# Nanobody variants against coenzyme PQQ synthesis protein D

The target is coenzyme PQQ synthesis protein D from Hydrogenobacter thermophilus.

Target sequence: MIEYEKIPILKKGVVLRETANRKLLLIPEGYIELDDVSWDILRRCDGTKKLGEIIEELKSVYTGDPKIIEEDTLQLLMELKKECLLDFFSS

Starting nanobody, numbered sequentially along the chain: EVQLVESGGGLVQPGGSLRLSCAASGGNSNLPRVGWFRQAPGKEREFVAAIDLFADSTAYADSVKGRFTISADNSKNTAYLQMNSLKPEDTAVYYCAKEGVFGQYDWGQGTLVTVSS

Every structure and binding effect described here is a computational prediction, not a measurement.

## p.Val101Pro, p.Phe102Leu and p.Gln104Arg

Do p.Val101Pro, p.Phe102Leu and p.Gln104Arg, all in the binder's CDR3, sacrifice predicted binding strength?

No, predicted strength improves. Pro101 keeps valine's contacts with target Leu76 and Glu79 and adds Gln75. Leu102 stays against target Ile32 and Leu80, trading Glu83 and Leu85 for Glu79. Arg104 forms salt bridges with target Glu79 and Glu83, where glutamine had no steady partner. Charge pairing may help, but no mutation can be credited alone. This variant replaces the starting design as the template, the best design so far, on which new mutations are made.

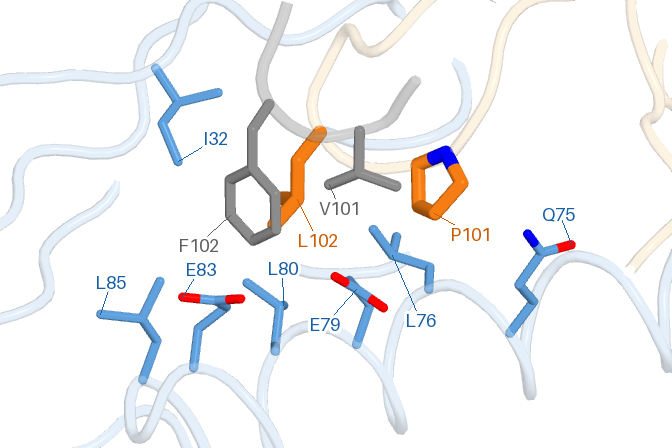
The mutations p.Phe102Leu and p.Val101Pro near target Ile32, Leu76, Glu79 and Leu80, with old side chains gray, new ones orange and target residues blue. Throughout, dashed lines are the polar contacts of just the one model drawn; the text goes by what most predictions agree on, which may be fewer bonds.

## p.Phe54Met

Is the p.Phe54Met variant predicted to be the better binder?

No, it is predicted to be far worse. In the template, Phe54 of CDR2 nestles among target Val37, Ile41, Tyr62, Ile69 and Asp72, with a backbone hydrogen bond to Gly64. Methionine yields no reliable model of the complex, perhaps because a flexible chain fills this largely hydrophobic pocket less well than a flat ring.

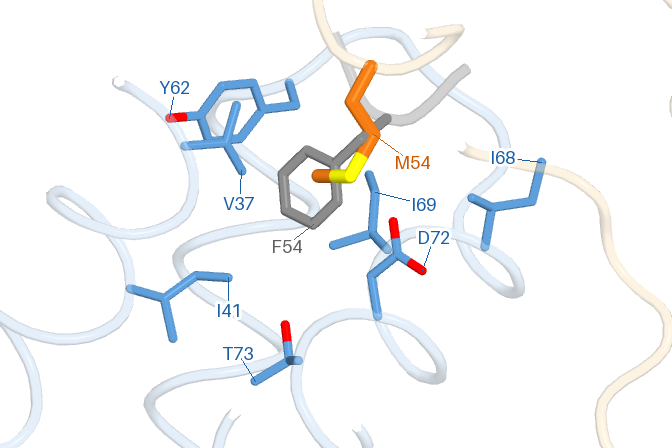
The p.Phe54Met site with target Val37, Ile41, Tyr62 and Ile69.

## p.Glu99Lys and p.Gly103Asn

With p.Glu99Lys and p.Gly103Asn in CDR3, is the nanobody expected to bind more tightly than the template?

Yes, predicted binding is tighter. Glu99 sits near the like charge of target Asp35, and lysine turns that likely repulsion into a salt bridge. Asn103 hydrogen-bonds to the backbone of target Glu33, where glycine made no lasting contact. Either could outweigh binder Leu102's lost contact with Glu79. Both enter the template.

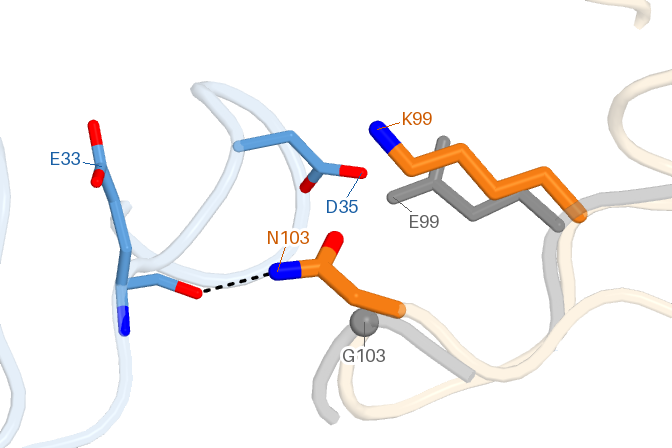
The mutations p.Glu99Lys and p.Gly103Asn with target Glu33 and Asp35.

## p.Asn30Asp, p.Leu53Asp and p.Phe54His

Do p.Asn30Asp in CDR1 and p.Leu53Asp and p.Phe54His in CDR2 cost predicted binding strength?

Yes, a great deal. In the template, Asn30 hydrogen-bonds to target Glu71, while Leu53 rests against Ile68 and forms a backbone hydrogen bond with Asp65. The variant cannot be placed reliably. Adding negative charge beside these acids while making the pocket residue polar may be responsible.

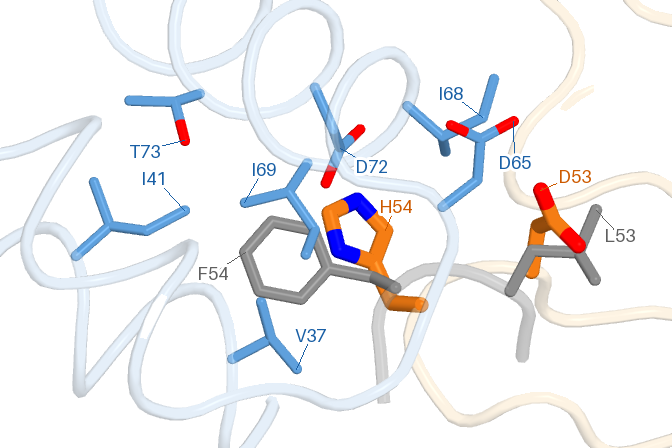
The mutations p.Phe54His and p.Leu53Asp with target Val37, Asp65, Ile68 and Asp72.

## p.Gly100Ser

Does p.Gly100Ser in CDR3 make a better predicted binder?

No, the two are predicted to be comparable. Glycine has no steady partner, serine only grazes target Gln75, and binder Pro101 loses contact with Glu79. The template keeps glycine.

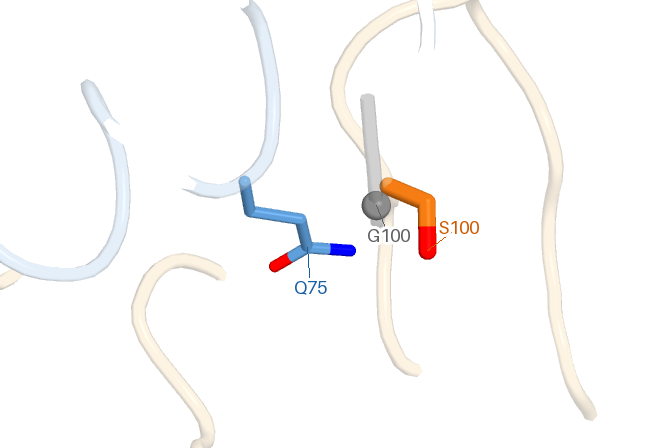
The p.Gly100Ser site with target Gln75.

## p.Phe54Met with Lys99 and Asn103 present

Is p.Phe54Met expected to tighten binding on this template?

No, predicted binding is far weaker. Phenylalanine's pocket contacts again give way to an unreliable model, so the CDR3 gains apparently cannot compensate.

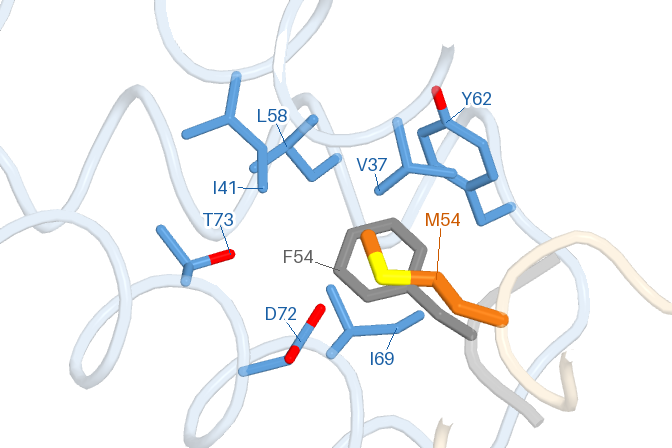
The p.Phe54Met site with target Val37, Ile41, Leu58 and Tyr62.

## p.Pro101Asn

Does p.Pro101Asn give up predicted binding strength?

No, predicted strength improves greatly. Proline lies against target Gln75, Leu76 and Glu79. Asparagine keeps the Leu76 contact and hydrogen-bonds to Ser38 and to both the side chain and backbone of Asp72. Its small amide, able to donate and accept hydrogen bonds, seems to satisfy polar groups that proline cannot. The gain comes even though binder Arg104 loses its salt bridge with Glu83. Asn101 joins the template.

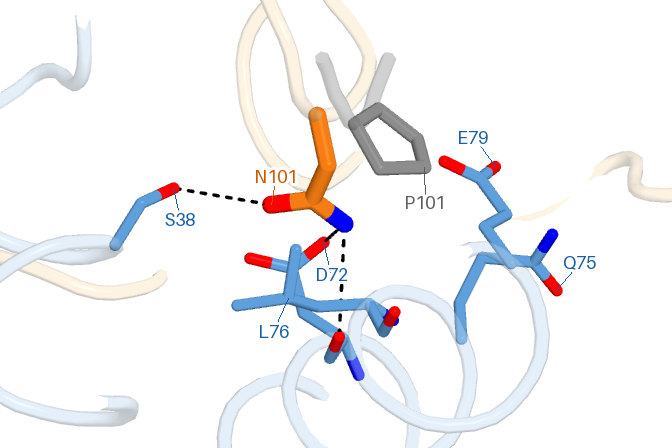
The p.Pro101Asn site with target Ser38, Asp72 and Leu76.

## p.Phe54Met with Asn101 present

Is p.Phe54Met predicted to give the better binder in this setting?

No, it is predicted to be far worse. This time the complex can be modelled, and methionine keeps most pocket contacts but misses target Ile41. Binder Leu53 also loses Asp65 and Ile68, and binder Asp56 no longer rests against Thr63, suggesting that the ring helps seat the whole loop.

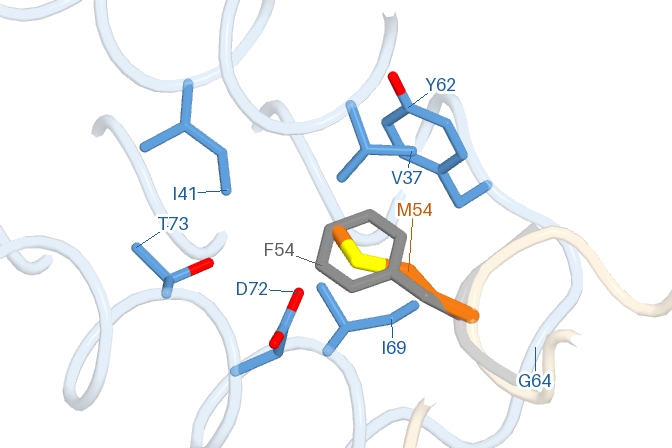
The p.Phe54Met site with target Val37, Ile41, Tyr62 and Gly64.

## p.Asn101Val and p.Asn103Gly

Do p.Asn101Val and p.Asn103Gly, which restore the starting residues, tighten modelled binding?

No, modelled binding is far weaker. Valine touches target Leu76 and Glu79 but cannot replace the hydrogen bonds to Ser38 and Asp72, and glycine drops the bond to Glu33. CDR2 also loses hydrogen bonds. The result fits the value of Asn101, though it does not separate the two mutations.

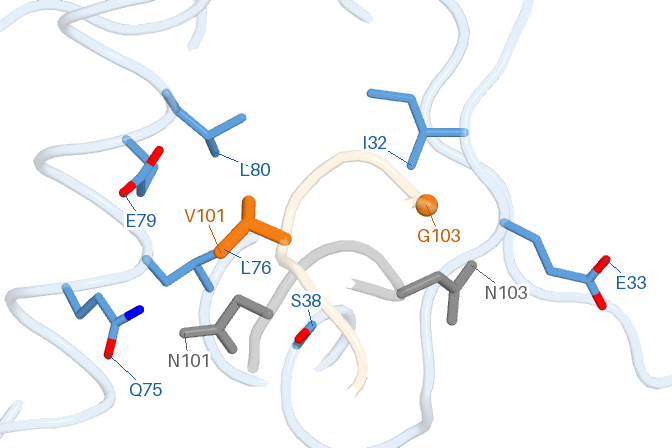
The mutations p.Asn101Val and p.Asn103Gly with target Glu33, Ser38, Leu76 and Glu79.

## p.Asn30Asp, p.Phe54Trp and p.Arg104Lys

Is predicted strength sacrificed by p.Asn30Asp, p.Phe54Trp and p.Arg104Lys?

Yes, it falls. Tryptophan keeps the pocket contacts, reaches target Leu58 and hydrogen-bonds to Asp72. However, Asp30 replaces a hydrogen bond to target Glu71 with likely repulsion, and Lys104 loses arginine's faint contact with Glu79. Binder Asp56 and Lys99 also lose their links to Thr63 and Asp35. Tryptophan's own effect remains unknown.

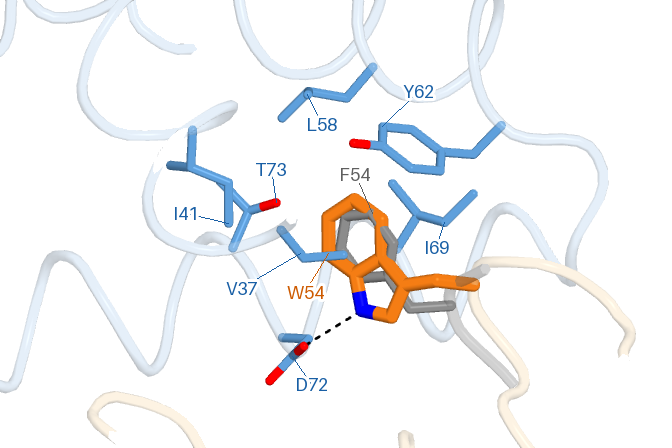
The p.Phe54Trp site with target Ile41, Leu58, Tyr62 and Asp72.

## p.Phe54Tyr

Is the p.Phe54Tyr variant the better binder in prediction?

No, it is predicted to be far worse. Tyrosine keeps phenylalanine's contacts and adds a hydrogen bond to target Thr73, while binder Asp56 loses its bond to Thr63. These contacts hardly explain so large a drop, although burying a hydroxyl may be costly.

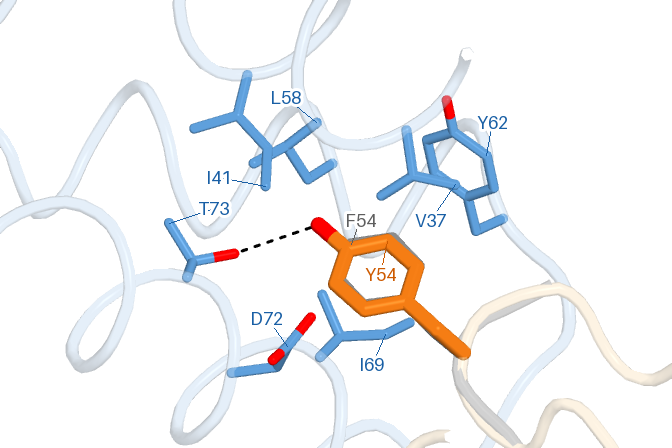
The p.Phe54Tyr site with target Val37, Ile41, Ile69 and Thr73.

## p.Leu31Val

Should p.Leu31Val in CDR1 bind more tightly than the template, according to the prediction?

No, predicted binding is far weaker. Leucine only brushes target Ile68, and valine has no steady contact. Binder Arg33 gains a salt bridge with target Asp35, but binder Leu53 loses its backbone bond to Asp65. Leu31 may matter chiefly by supporting the shape of the loops.

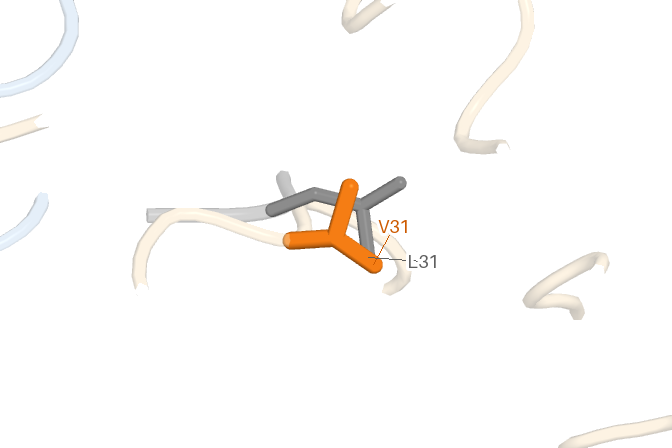
The p.Leu31Val site, with no target residue near enough to draw.

## p.Asn30Thr and p.Leu102Tyr

Do p.Asn30Thr and p.Leu102Tyr sacrifice modelled strength?

Yes, heavily. Threonine reduces the hydrogen bond with target Glu71 to a glancing contact. Tyrosine keeps target Ile32 and Leu80 but exchanges Leu76 for Glu79, possibly because it is too bulky to sit where leucine does. Binder Arg33 also takes over from Lys99 in pairing with Asp35. Either mutation could drive the loss.

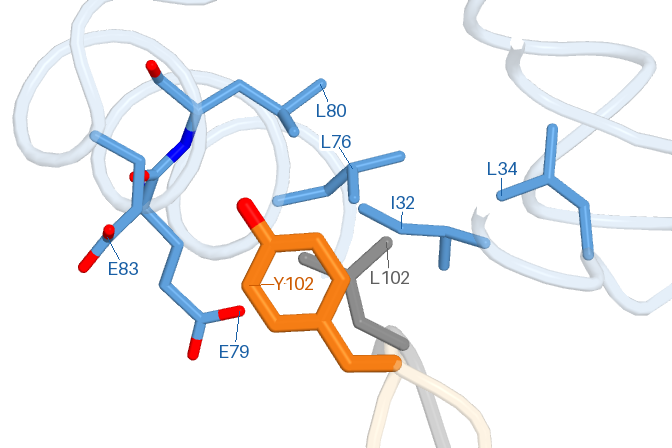
The p.Leu102Tyr site with target Ile32, Leu76, Glu79 and Leu80.

## p.Leu31Tyr and p.Phe54Asp

Are p.Leu31Tyr and p.Phe54Asp predicted to make a better binder?

No, a far worse one, with no dependable model of the complex. Aspartate would put a negative charge in phenylalanine's hydrophobic pocket, beside target Asp72. Tyrosine in place of Leu31, which lightly touches Ile68, may also disturb CDR1.

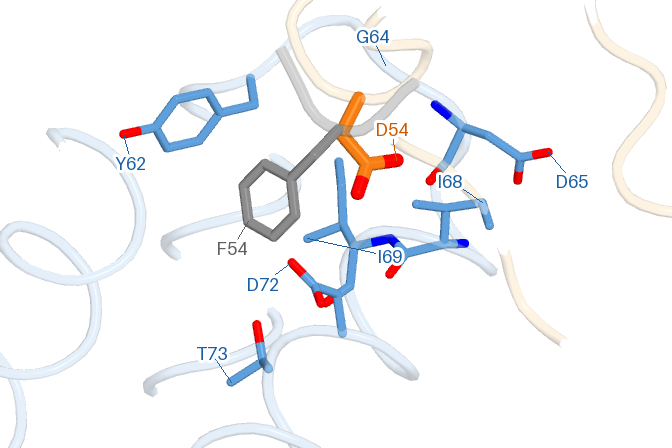
The p.Phe54Asp variant laid onto the template's pose, with target Tyr62, Asp65, Ile69 and Asp72.

## p.Asn30Gln, p.Pro32Ser and p.Leu102Val

Do p.Asn30Gln, p.Pro32Ser and p.Leu102Val tighten predicted binding?

No, it is predicted to be far weaker. Gln30 switches its hydrogen bond from target Glu71 to Asp72, and Ser32 bonds to Asp72 where proline simply leaned on it. Binder Asn101 loses its bond to that side chain, perhaps through competition, and Lys99 loses its salt bridge. The shorter Val102 retains target Ile32 but not Leu76 or Leu80.

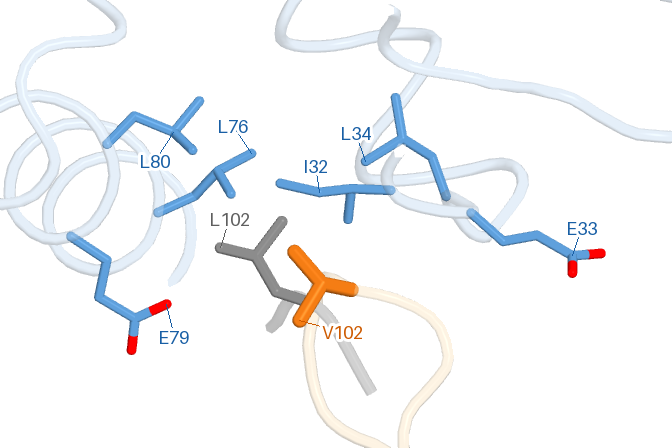
The p.Leu102Val site with target Ile32, Leu76 and Leu80.

## p.Phe54His

Does p.Phe54His alone cost predicted strength?

Yes, it does. Histidine gains hydrogen bonds to target Asp72 and the Thr63 backbone and touches Ile68, but no longer reaches Ile41. Binder Leu53 and Asp56 lose their bonds to Asp65 and Thr63. A smaller, polar ring seems only a partial substitute for phenylalanine.

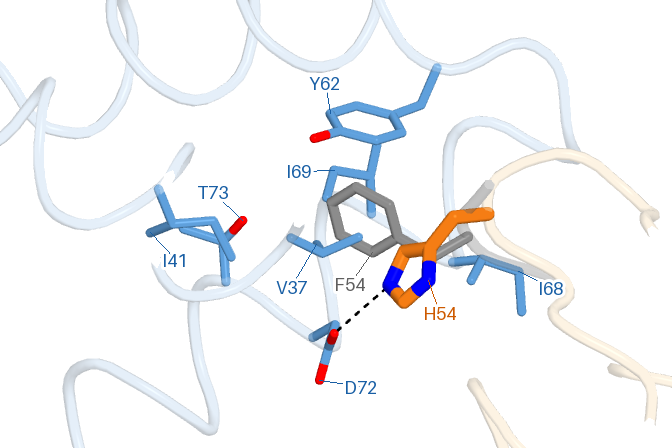
The p.Phe54His site with target Val37, Ile41, Tyr62 and Asp72.

## p.Leu31Phe

Is the p.Leu31Phe variant predicted to outdo the template?

No, it is predicted to be worse. Both residues just skim target Ile68, and binder Arg33 gains a salt bridge with Asp35, so the contacts do not explain the decline. As with valine, the fit within the nanobody may suffer.

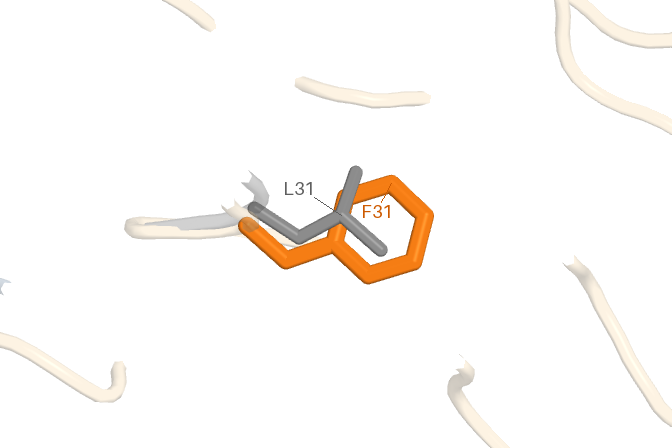
The p.Leu31Phe site, with no target residue within drawing range.

## p.Leu31Tyr, p.Arg33Asn and p.Leu53Asn

Is tighter binding expected from p.Leu31Tyr, p.Arg33Asn and p.Leu53Asn?

No, predicted binding is far weaker, and the nanobody's placement is uncertain. The mutations remove the charge with which Arg33 pairs with target Asp72 and replace the leucines next to Ile68 with more polar residues. Their separate effects are unknown.

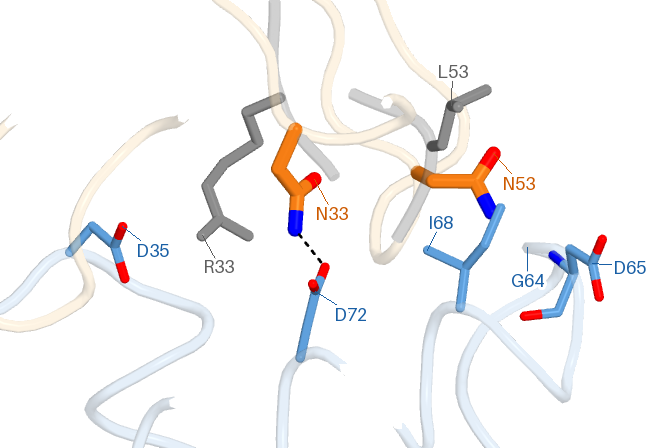
The mutations p.Leu53Asn and p.Arg33Asn with target Asp35, Asp65, Ile68 and Asp72.

## p.Phe54Ile, p.Asn101Tyr and p.Leu102Phe

Do p.Phe54Ile, p.Asn101Tyr and p.Leu102Phe sacrifice predicted strength?

Yes, severely, and no trustworthy complex emerges. Isoleucine removes the pocket's ring, tyrosine is probably too large to reproduce asparagine's hydrogen bonds, and phenylalanine adds bulk against target Ile32, Leu76 and Leu80. Any of these could contribute.

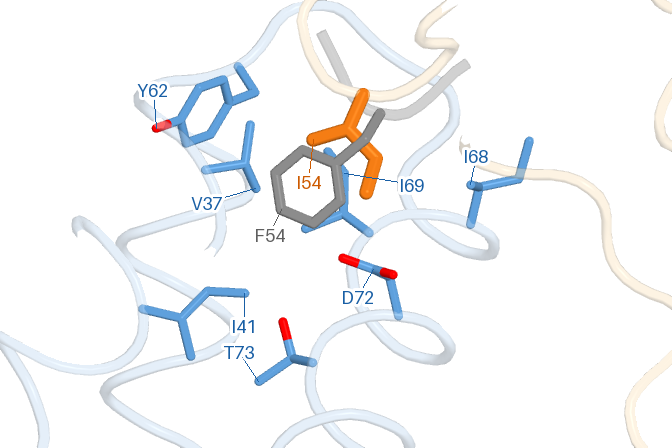
The p.Phe54Ile site with target Val37, Ile41, Tyr62 and Ile69.

## The final design and what the target favors

Which design is best overall?

It is the template established by p.Pro101Asn. Relative to the start, it carries p.Glu99Lys, p.Val101Asn, p.Phe102Leu, p.Gly103Asn and p.Gln104Arg. It is predicted to bind far better, with a confidently modelled interface.

Final sequence: EVQLVESGGGLVQPGGSLRLSCAASGGNSNLPRVGWFRQAPGKEREFVAAIDLFADSTAYADSVKGRFTISADNSKNTAYLQMNSLKPEDTAVYYCAKKGNLNRYDWGQGTLVTVSS

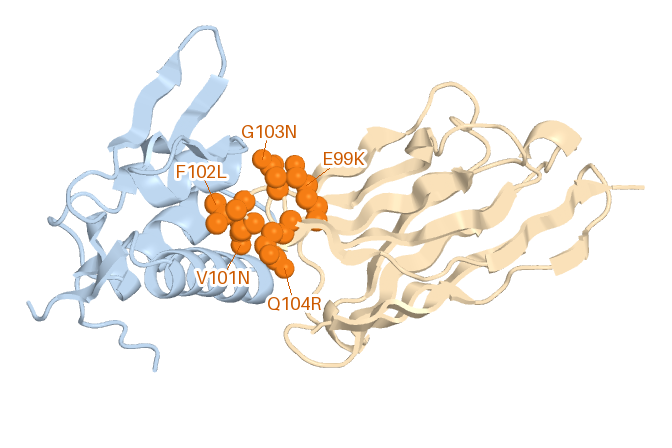
The whole final complex, with the target pale blue, the binder pale orange and side chains that differ from the start as orange spheres.

What does this target want from a binder?

The predictions favor phenylalanine at binder position 54, in the pocket of target Val37, Ile41, Tyr62 and Ile69, flanked by binder Leu53 against Ile68 and Asp56 against Thr63. They favor asparagine at 101, hydrogen-bonded to target Ser38 and Asp72, which gives the clearest gain from a single mutation.

With evidence only from combined mutations, they also favor leucine at 102 against target Ile32, Leu76 and Leu80, positive charges at 33 and 99 facing Asp72 and Asp35, and neutral amides at 30 and 103 for Glu71 and the Glu33 backbone. Arg104 is carried along but has little final contact.

The predictions disfavor replacing Phe54, even with a similar ring, and changing Leu31, despite its slight contact. Negative charges beside the target's acidic residues also look unfavorable. An extra hydrogen bond or salt bridge is no assurance of better predicted binding, especially when established contacts are lost elsewhere.